Mutations in a nanobody against the ParE toxin

Target, the ParE toxin of the parDE type II toxin-antitoxin system from Bacillota: MAYNLIITDRADEMIDEKVNYLLIKFKNQQAASHLLNGISVLYDRMEDNPFQFPDSKDPYLLKRGYKEAYISDMDYKMVFRIDGDDLYVVGLFHDLEDYASKVME

Starting nanobody, numbered sequentially along the chain: QVQLVESGGGLVQPGGSLRLSCAASGFIRLLYTMNWYRQVPGQGLEWVTSIEYLGLPDYADSVKGRFTVSRDNPKSTVSLQMNSLKPEDTGVYYCMAKHVLRSSPEHWGQGTQVTVSS

The two are predicted to dock like this:
Amino acid sequence: MAYNLIITDRADEMIDEKVNYLLIKFKNQQAASHLLNGISVLYDRMEDNPFQFPDSKDPYLLKRGYKEAYISDMDYKMVFRIDGDDLYVVGLFHDLEDYASKVME
Amino acid sequence: QVQLVESGGGLVQPGGSLRLSCAASGFIRLLYTMNWYRQVPGQGLEWVTSIEYLGLPDYADSVKGRFTVSRDNPKSTVSLQMNSLKPEDTGVYYCMAKHVLRSSPEHWGQGTQVTVSS
Repeated sequence: MAYNLIITDRADEMIDEKVNYLLIKFKNQQAASHLLNGISVLYDRMEDNPFQFPDSKDPYLLKRGYKEAYISDMDYKMVFRIDGDDLYVVGLFHDLEDYASKVME
Repeated sequence: QVQLVESGGGLVQPGGSLRLSCAASGFIRLLYTMNWYRQVPGQGLEWVTSIEYLGLPDYADSVKGRFTVSRDNPKSTVSLQMNSLKPEDTGVYYCMAKHVLRSSPEHWGQGTQVTVSS
């Protein structure tokens, strides 16, 4: 059974920012394409079985039911949670970011 | 929330030109594919052209060489330059935005009328 995947406006903004950073500042079209493909793969996997992904390692986000899905061969992760039949993707973060505070913004 | 507003439609003689514009009242994100569709009288919606986030355009065969689509991401606008217009180009032209990643709704404008007639 597929979940209703909902990408928040905030998550879409974060995705745009990360992709734009790779494309424009680092001029690395290959990395940007890899990130976009990786995100697309994660969306499919989340809809199919979101429980394959680990719970958040951040204690505050863990308590609130957030999970993390990592982009293959890159230092990025998506943060999401399940609410009934809905699956909310709330952000895309680099591994070095303080992502807990940004999720709660 | 994103809202799209088309403008630039009107009445023009065959062989004439028009420039359509699509402006977002909200934010058009970099990762949207922007599309133009038209509804020709007596027919359904027909895809006209698309322009991807890298600025790569694609066109329906019926308009190739006559129409040029462009986007200005800082201004959140997309333009459609229509040259060598024919009566068969008559219709209501709609701007549509769809995120390159799935699971986002399509955002449609309300349309602008283009009439090519003597």

All structures and outcomes below were predicted by computation, and none was tested experimentally.

1. In terms of predicted binding, Arg29→Asp in CDR1 with Leu101→Trp and Ser104→Asn in CDR3 was a step backward from the starting nanobody. Neither design could be placed reliably on the target, so no contacts explained the loss.

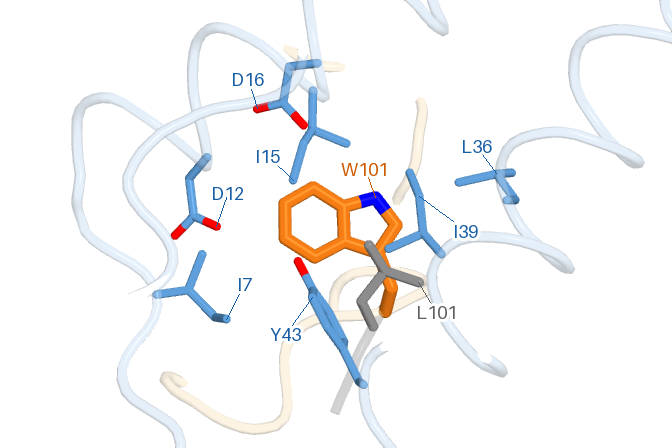
Leu101→Trp, with the old side chain gray, the new one orange, and target residues including Ile7, Ile15 and Tyr43 blue. These views use one predicted model apiece and draw its polar contacts as dashes; the discussion ignores those that don't recur across predictions.

2. With Leu30→Ile and Leu31→Gly in CDR1, predicted binding went down. Glycine removed a hydrophobic side chain and may have loosened the loop, but the binding mode was still unresolved. The starting sequence was kept.

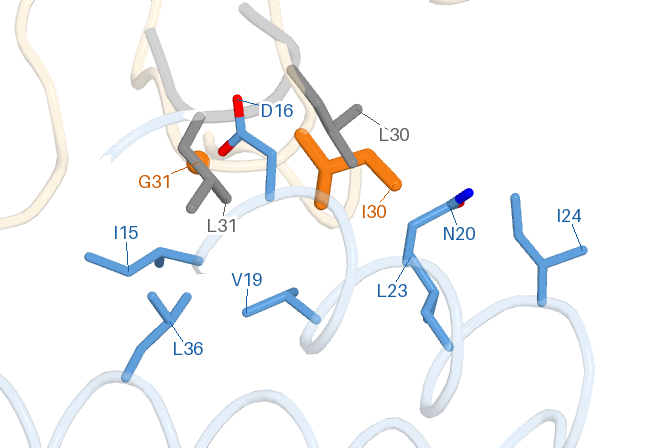
Leu30→Ile and Leu31→Gly with target Ile15, Val19 and Leu36.

3. The His99→Tyr and Leu101→Phe mutant looked like an improvement in the predictions. The nanobody now had a defined position. In CDR3, Tyr99 lay against target Ile7, Asp12 and Tyr43 and hydrogen-bonded to Asp12, while Phe101 met target Leu5, Ile7, Tyr43 and Glu47. The rings plausibly suited this partly hydrophobic surface, though their contributions could not be separated. Both were carried forward.

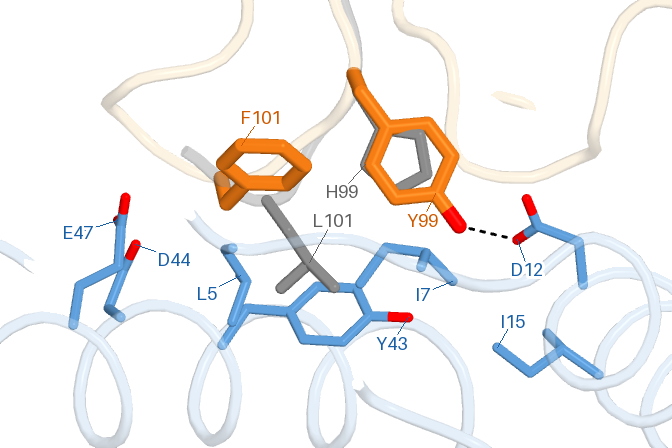
His99→Tyr and Leu101→Phe with target Ile7, Asp12 and Tyr43, the old binder overlaid on the new pose.

4. Computed binding dropped with Phe101→Arg and Ser103→His in CDR3. Arg101 made a salt bridge to target Glu47 and a hydrogen bond to the target's Leu5 backbone, but gave up the contact with Ile7. His103 only grazed Glu47, which Ser103 had held through side-chain and backbone hydrogen bonds, and binder Arg102 lost its backbone bond to that glutamate. These losses apparently outweighed the gains, which included a backbone bond from binder Val100 to target Ser40.

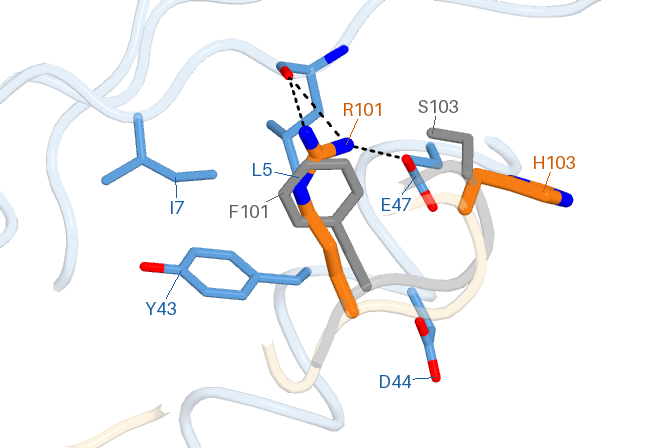
Phe101→Arg and Ser103→His with target Leu5, Tyr43 and Glu47.

5. For predicted binding, Arg29→Ser, Leu30→Thr and Ser103→Gly together were a large step backward from the best design so far. Arg29 had formed a salt bridge with target Asp16, Leu30 had rested on target Asp16 and Val19, and Ser103 had bonded to target Glu47. The candidate had no reliable placement, perhaps because three attachments were weakened at once.

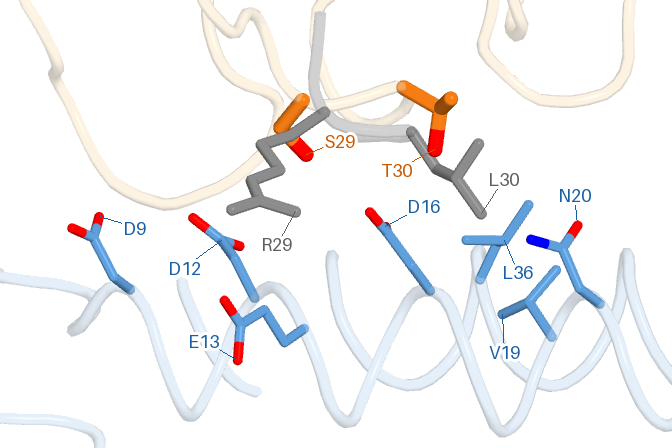
Arg29→Ser and Leu30→Thr overlaid on the earlier pose, with target Asp12, Asp16 and Val19.

6. When Arg29→Ser was paired with Tyr99→His, expected binding went down sharply, and the binding mode became uncertain. Serine could not replace the salt bridge to target Asp16, and histidine probably could not reach target Asp12 as the tyrosine hydroxyl had. Either change could have been responsible.

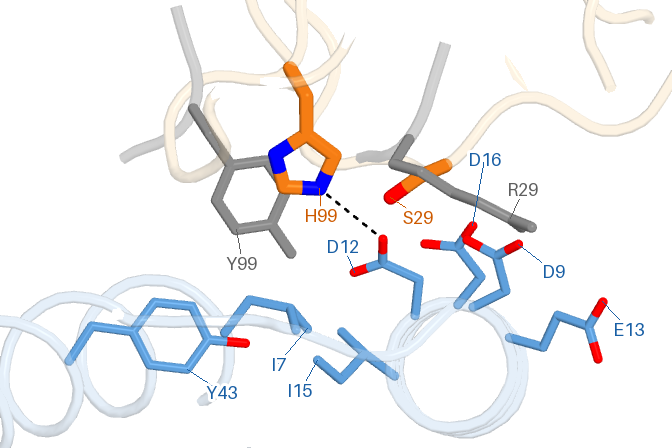
Tyr99→His and Arg29→Ser with target Ile7, Asp12 and Asp16.

7. The Arg29→Tyr, Arg102→Lys and Ser103→Lys mutant looked like a step backward in the model. The arginines had paired with target Asp16 and Asp48, respectively, and Ser103 with target Glu47. Lysine kept the charge at 102 but may have been too long to mimic serine at 103. No dependable complex emerged to check this.

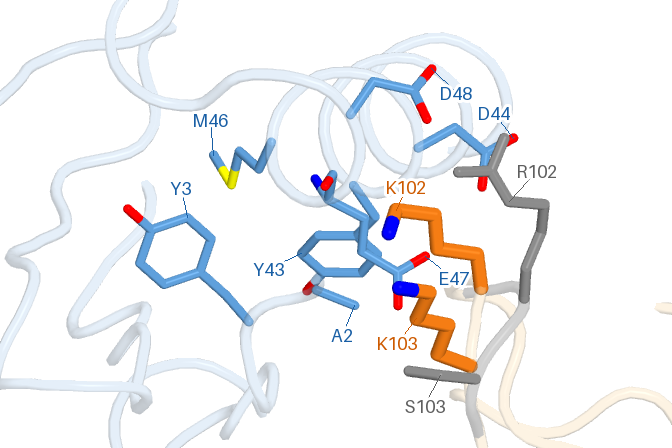
Arg102→Lys and Ser103→Lys overlaid on the earlier pose, with target Asp44, Glu47 and Asp48.

8. Predicted binding dropped steeply with Phe101→Asp and Arg102→Lys, and the nanobody lost its defined position. Aspartate would have put a negative charge near target Glu47 while removing the ring that covered target Leu5, Ile7 and Tyr43. That seemed the likelier cause, although the lysine was not tested alone.

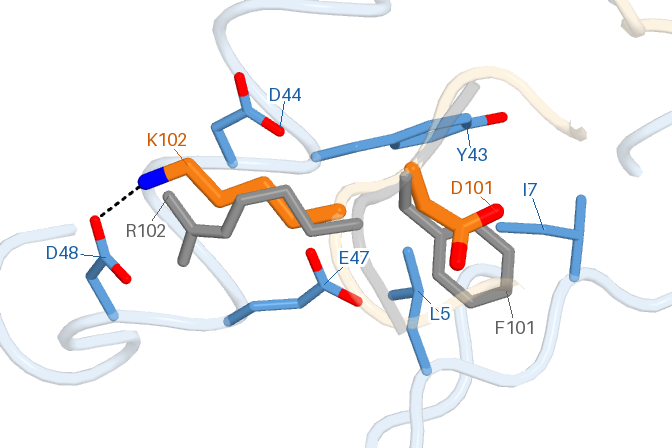
Phe101→Asp and Arg102→Lys with target Ile7, Tyr43 and Glu47.

9. In terms of computed binding, Arg29→Glu with Tyr53→Trp in CDR2 was a major setback. Glutamate reversed the charge facing target Asp12 and Asp16, presumably causing repulsion. Tryptophan replaced a tyrosine that had hydrogen-bonded to target Asn20 and leaned on Leu23. The candidate could not be positioned with confidence.

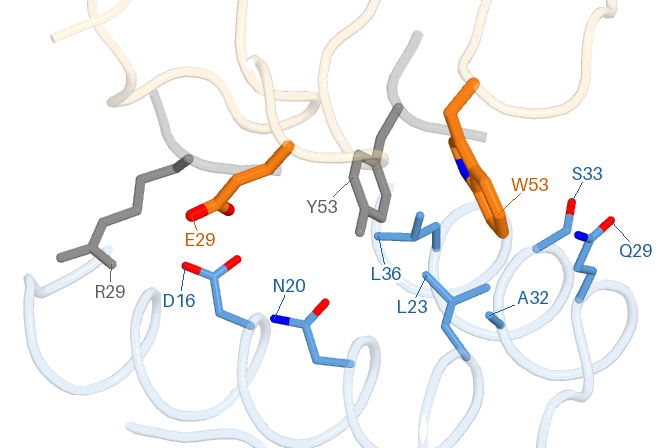
Tyr53→Trp and Arg29→Glu with target Asp16, Asn20 and Leu23.

10. With Leu30→Arg alone, predicted binding went far down, and no clear binding mode remained. Leucine had contacted target Asp16 and Val19. Although arginine might have paired with the aspartate, its long, charged side chain was probably a poor partner for the valine.

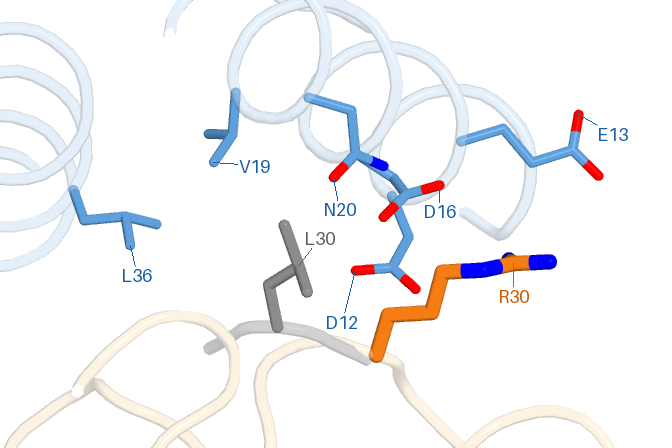
Leu30→Arg with target Asp16, Val19 and Asn20.

11. The Leu30→Phe mutant looked like a large step backward in the predictions. Phenylalanine preserved the hydrophobic character of the leucine that had lain against target Asp16 and Val19, yet the candidate had no settled placement. Hydrophobicity alone seemed insufficient here.

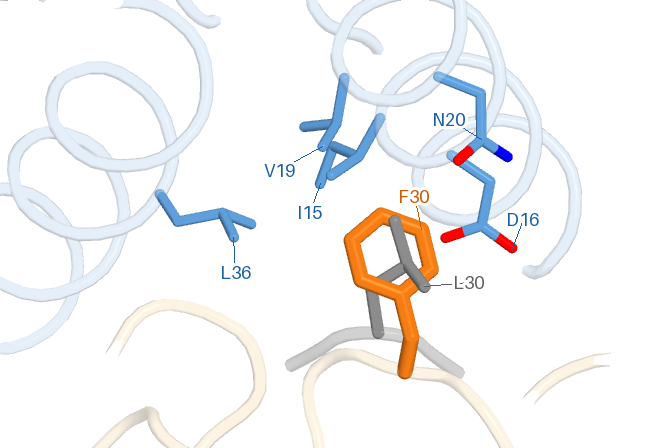
Leu30→Phe overlaid on the earlier pose, with target Asp16, Val19 and Asn20.

12. Modelled binding rose with Leu30→Tyr. Tyrosine kept the contacts with target Asp16 and Val19, extended to Asn20, Leu23 and Leu36, and hydrogen-bonded to Asn20. Since phenylalanine had fared badly in the same background, the hydroxyl probably made the difference by anchoring the ring. Binder Leu54 lost contact with target Leu23 and Ala32, apparently an affordable cost. Tyr30 joined Tyr99 and Phe101 in the best design so far.

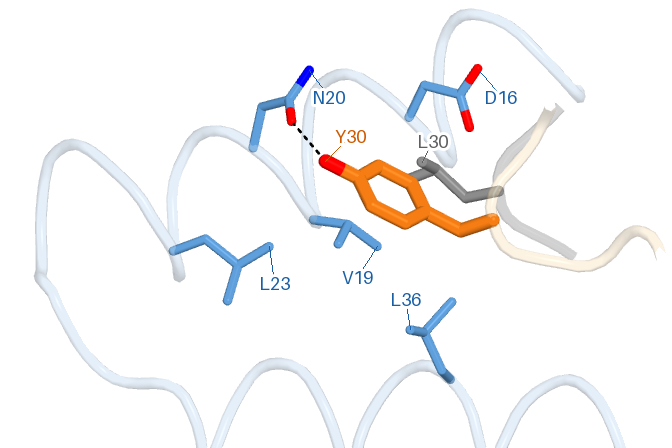
Leu30→Tyr with target Val19, Asn20, Leu23 and Leu36.

13. For predicted binding, Tyr30→Phe with Leu31→Ile was a large step backward, leaving the complex unresolved. Removing the hydroxyl eliminated its bond to target Asn20, consistent with candidate 11. However, binder Leu31 had nestled against target Ile15, Leu36 and Ile39, and the differently branched isoleucine may also have fitted poorly.

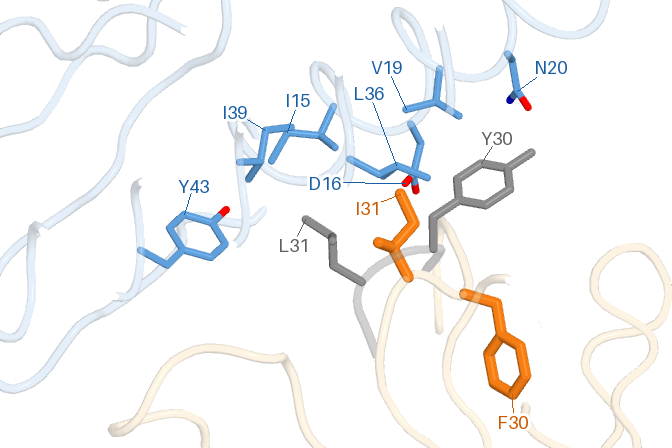
Tyr30→Phe and Leu31→Ile overlaid on the earlier pose, with target Ile15, Asn20 and Leu36.

14. When Tyr99→Ser and Ser103→Glu were made, computed binding went down heavily, with no trustworthy placement. Serine was probably too short to reproduce the tyrosine's contacts with target Ile7 and Asp12. Ser103 had hydrogen-bonded to target Glu47 and the Leu5 backbone, so a glutamate there would likely have faced another negative charge.

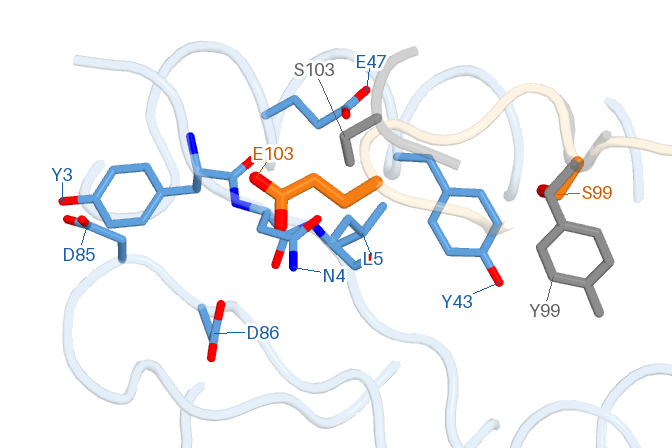
Ser103→Glu and Tyr99→Ser overlaid on the earlier pose, with target Leu5, Tyr43 and Glu47.

15. The Tyr53→Glu mutant looked much worse in the predictions and had no well-defined binding mode. In the best design so far, Tyr53 only brushed target Leu23 and Leu36. A charge beside those leucines may have been unfavorable, but such light contacts did not explain the size of the loss.

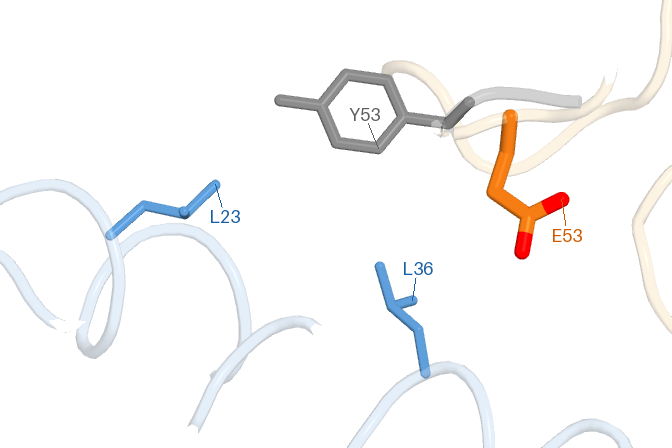
Tyr53→Glu overlaid on the earlier pose, with target Leu23 and Leu36.

16. Predicted binding dropped sharply with Tyr53→Ile. Isoleucine settled against target Leu36, while binder Tyr30 lost its contact with that residue. This small exchange hardly accounted for the result. Together with candidate 15, it suggested that position 53 needed something tyrosine offered beyond a nonpolar surface.

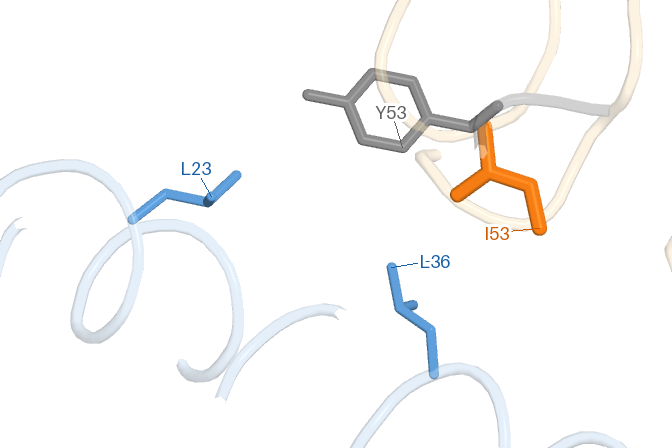
Tyr53→Ile with target Leu23 and Leu36.

17. In terms of expected binding, Ile28→Ser in CDR1 was neither a gain nor a loss. Isoleucine had made no consistent contact, whereas serine touched target Asp12 and hydrogen-bonded to Asp16. Binder Arg29 traded its Asp12 contact for packing and a backbone bond with Asp16, and binder Tyr53 closed onto target Leu36. The added contacts brought no evident benefit, and the candidate was set aside.

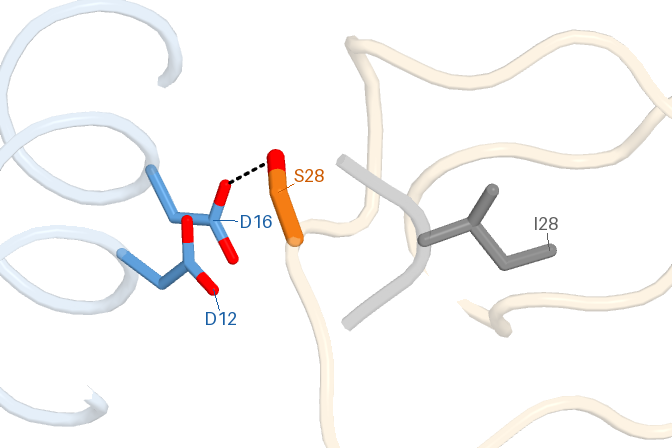
Ile28→Ser with target Asp12 and Asp16, the old binder overlaid on the new pose.

18. With Ile28→Ser, Arg29→Phe and, in CDR3, Lys98→Arg, predicted binding went up greatly. Ser28 lay against target Asp12 and Asp16, Phe29 only skimmed Asp16 where arginine had made a salt bridge, and position 98 had no consistent target contact before or after. The nanobody shifted, so that its Tyr53 gained target Val19 and a hydrogen bond to the Ser33 backbone. Its Leu31 left target Leu36 and Ile39 and gained Asp12, and its Tyr30 also left Leu36. The benefit may have come from this repositioning. Because Ile28→Ser alone had been neutral, at least one of the other mutations seemed necessary. All three were kept.

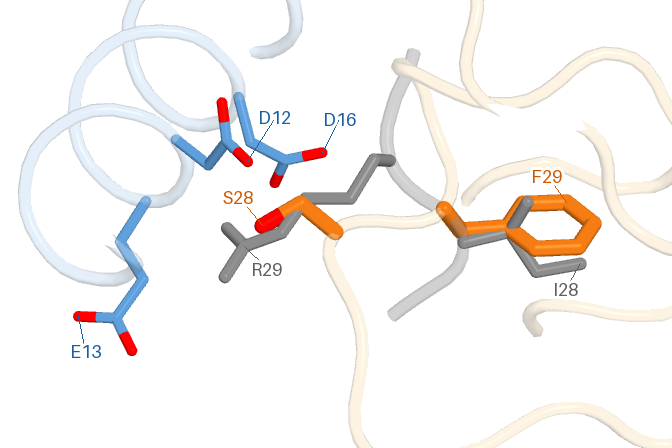
Arg29→Phe and Ile28→Ser with target Asp12, Glu13 and Asp16, the old binder overlaid on the new pose.

Candidate 18 was the best design overall, with a confidently modelled interface and far better predicted binding than the start. It carried Ile28→Ser, Arg29→Phe, Leu30→Tyr, Lys98→Arg, His99→Tyr and Leu101→Phe.

Final sequence: QVQLVESGGGLVQPGGSLRLSCAASGFSFYLYTMNWYRQVPGQGLEWVTSIEYLGLPDYADSVKGRFTVSRDNPKSTVSLQMNSLKPEDTGVYYCMARYVFRSSPEHWGQGTQVTVSS

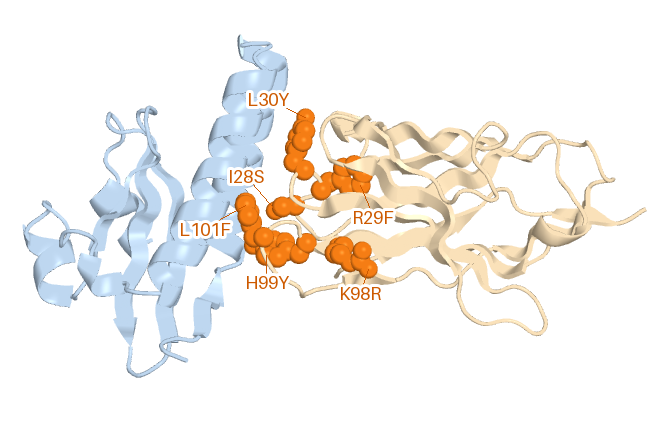
The final complex, with the target pale blue, the nanobody pale orange, and side chains that differ from the start as orange spheres.

The predictions favored aromatic side chains on the target's hydrophobic helical surface, supported by hydrogen bonds to nearby polar groups. The clearest case was binder Tyr30, which covered target Val19 and Leu23 and bonded to Asn20. Binder Tyr53 likewise combined packing on target Val19, Leu23 and Leu36 with a bond to the Ser33 backbone, and binder Tyr99 covered target Ile7 and bonded to Asp12.

They also favored keeping binder positions 31 and 101 nonpolar: Leu31 met target Ile15, and Phe101 ended among target Ile15, Leu36, Ile39, Ser40 and Tyr43. At the acidic edges, the binder's small Ser28 fitted against target Asp12 and Asp16, and its Arg102 formed salt bridges with target Asp44 and Glu47. The salt bridge from position 29 was dispensable in the final combination.

The predictions disfavored arginine or phenylalanine at binder position 30 and glutamate or isoleucine at 53. Charged residues at 101 and acidic residues at 29 also fared poorly, as did replacing Leu31, Tyr99, Arg102 or Ser103, though these changes were seen only in combinations. A new salt bridge or hydrogen bond did not by itself ensure better predicted binding.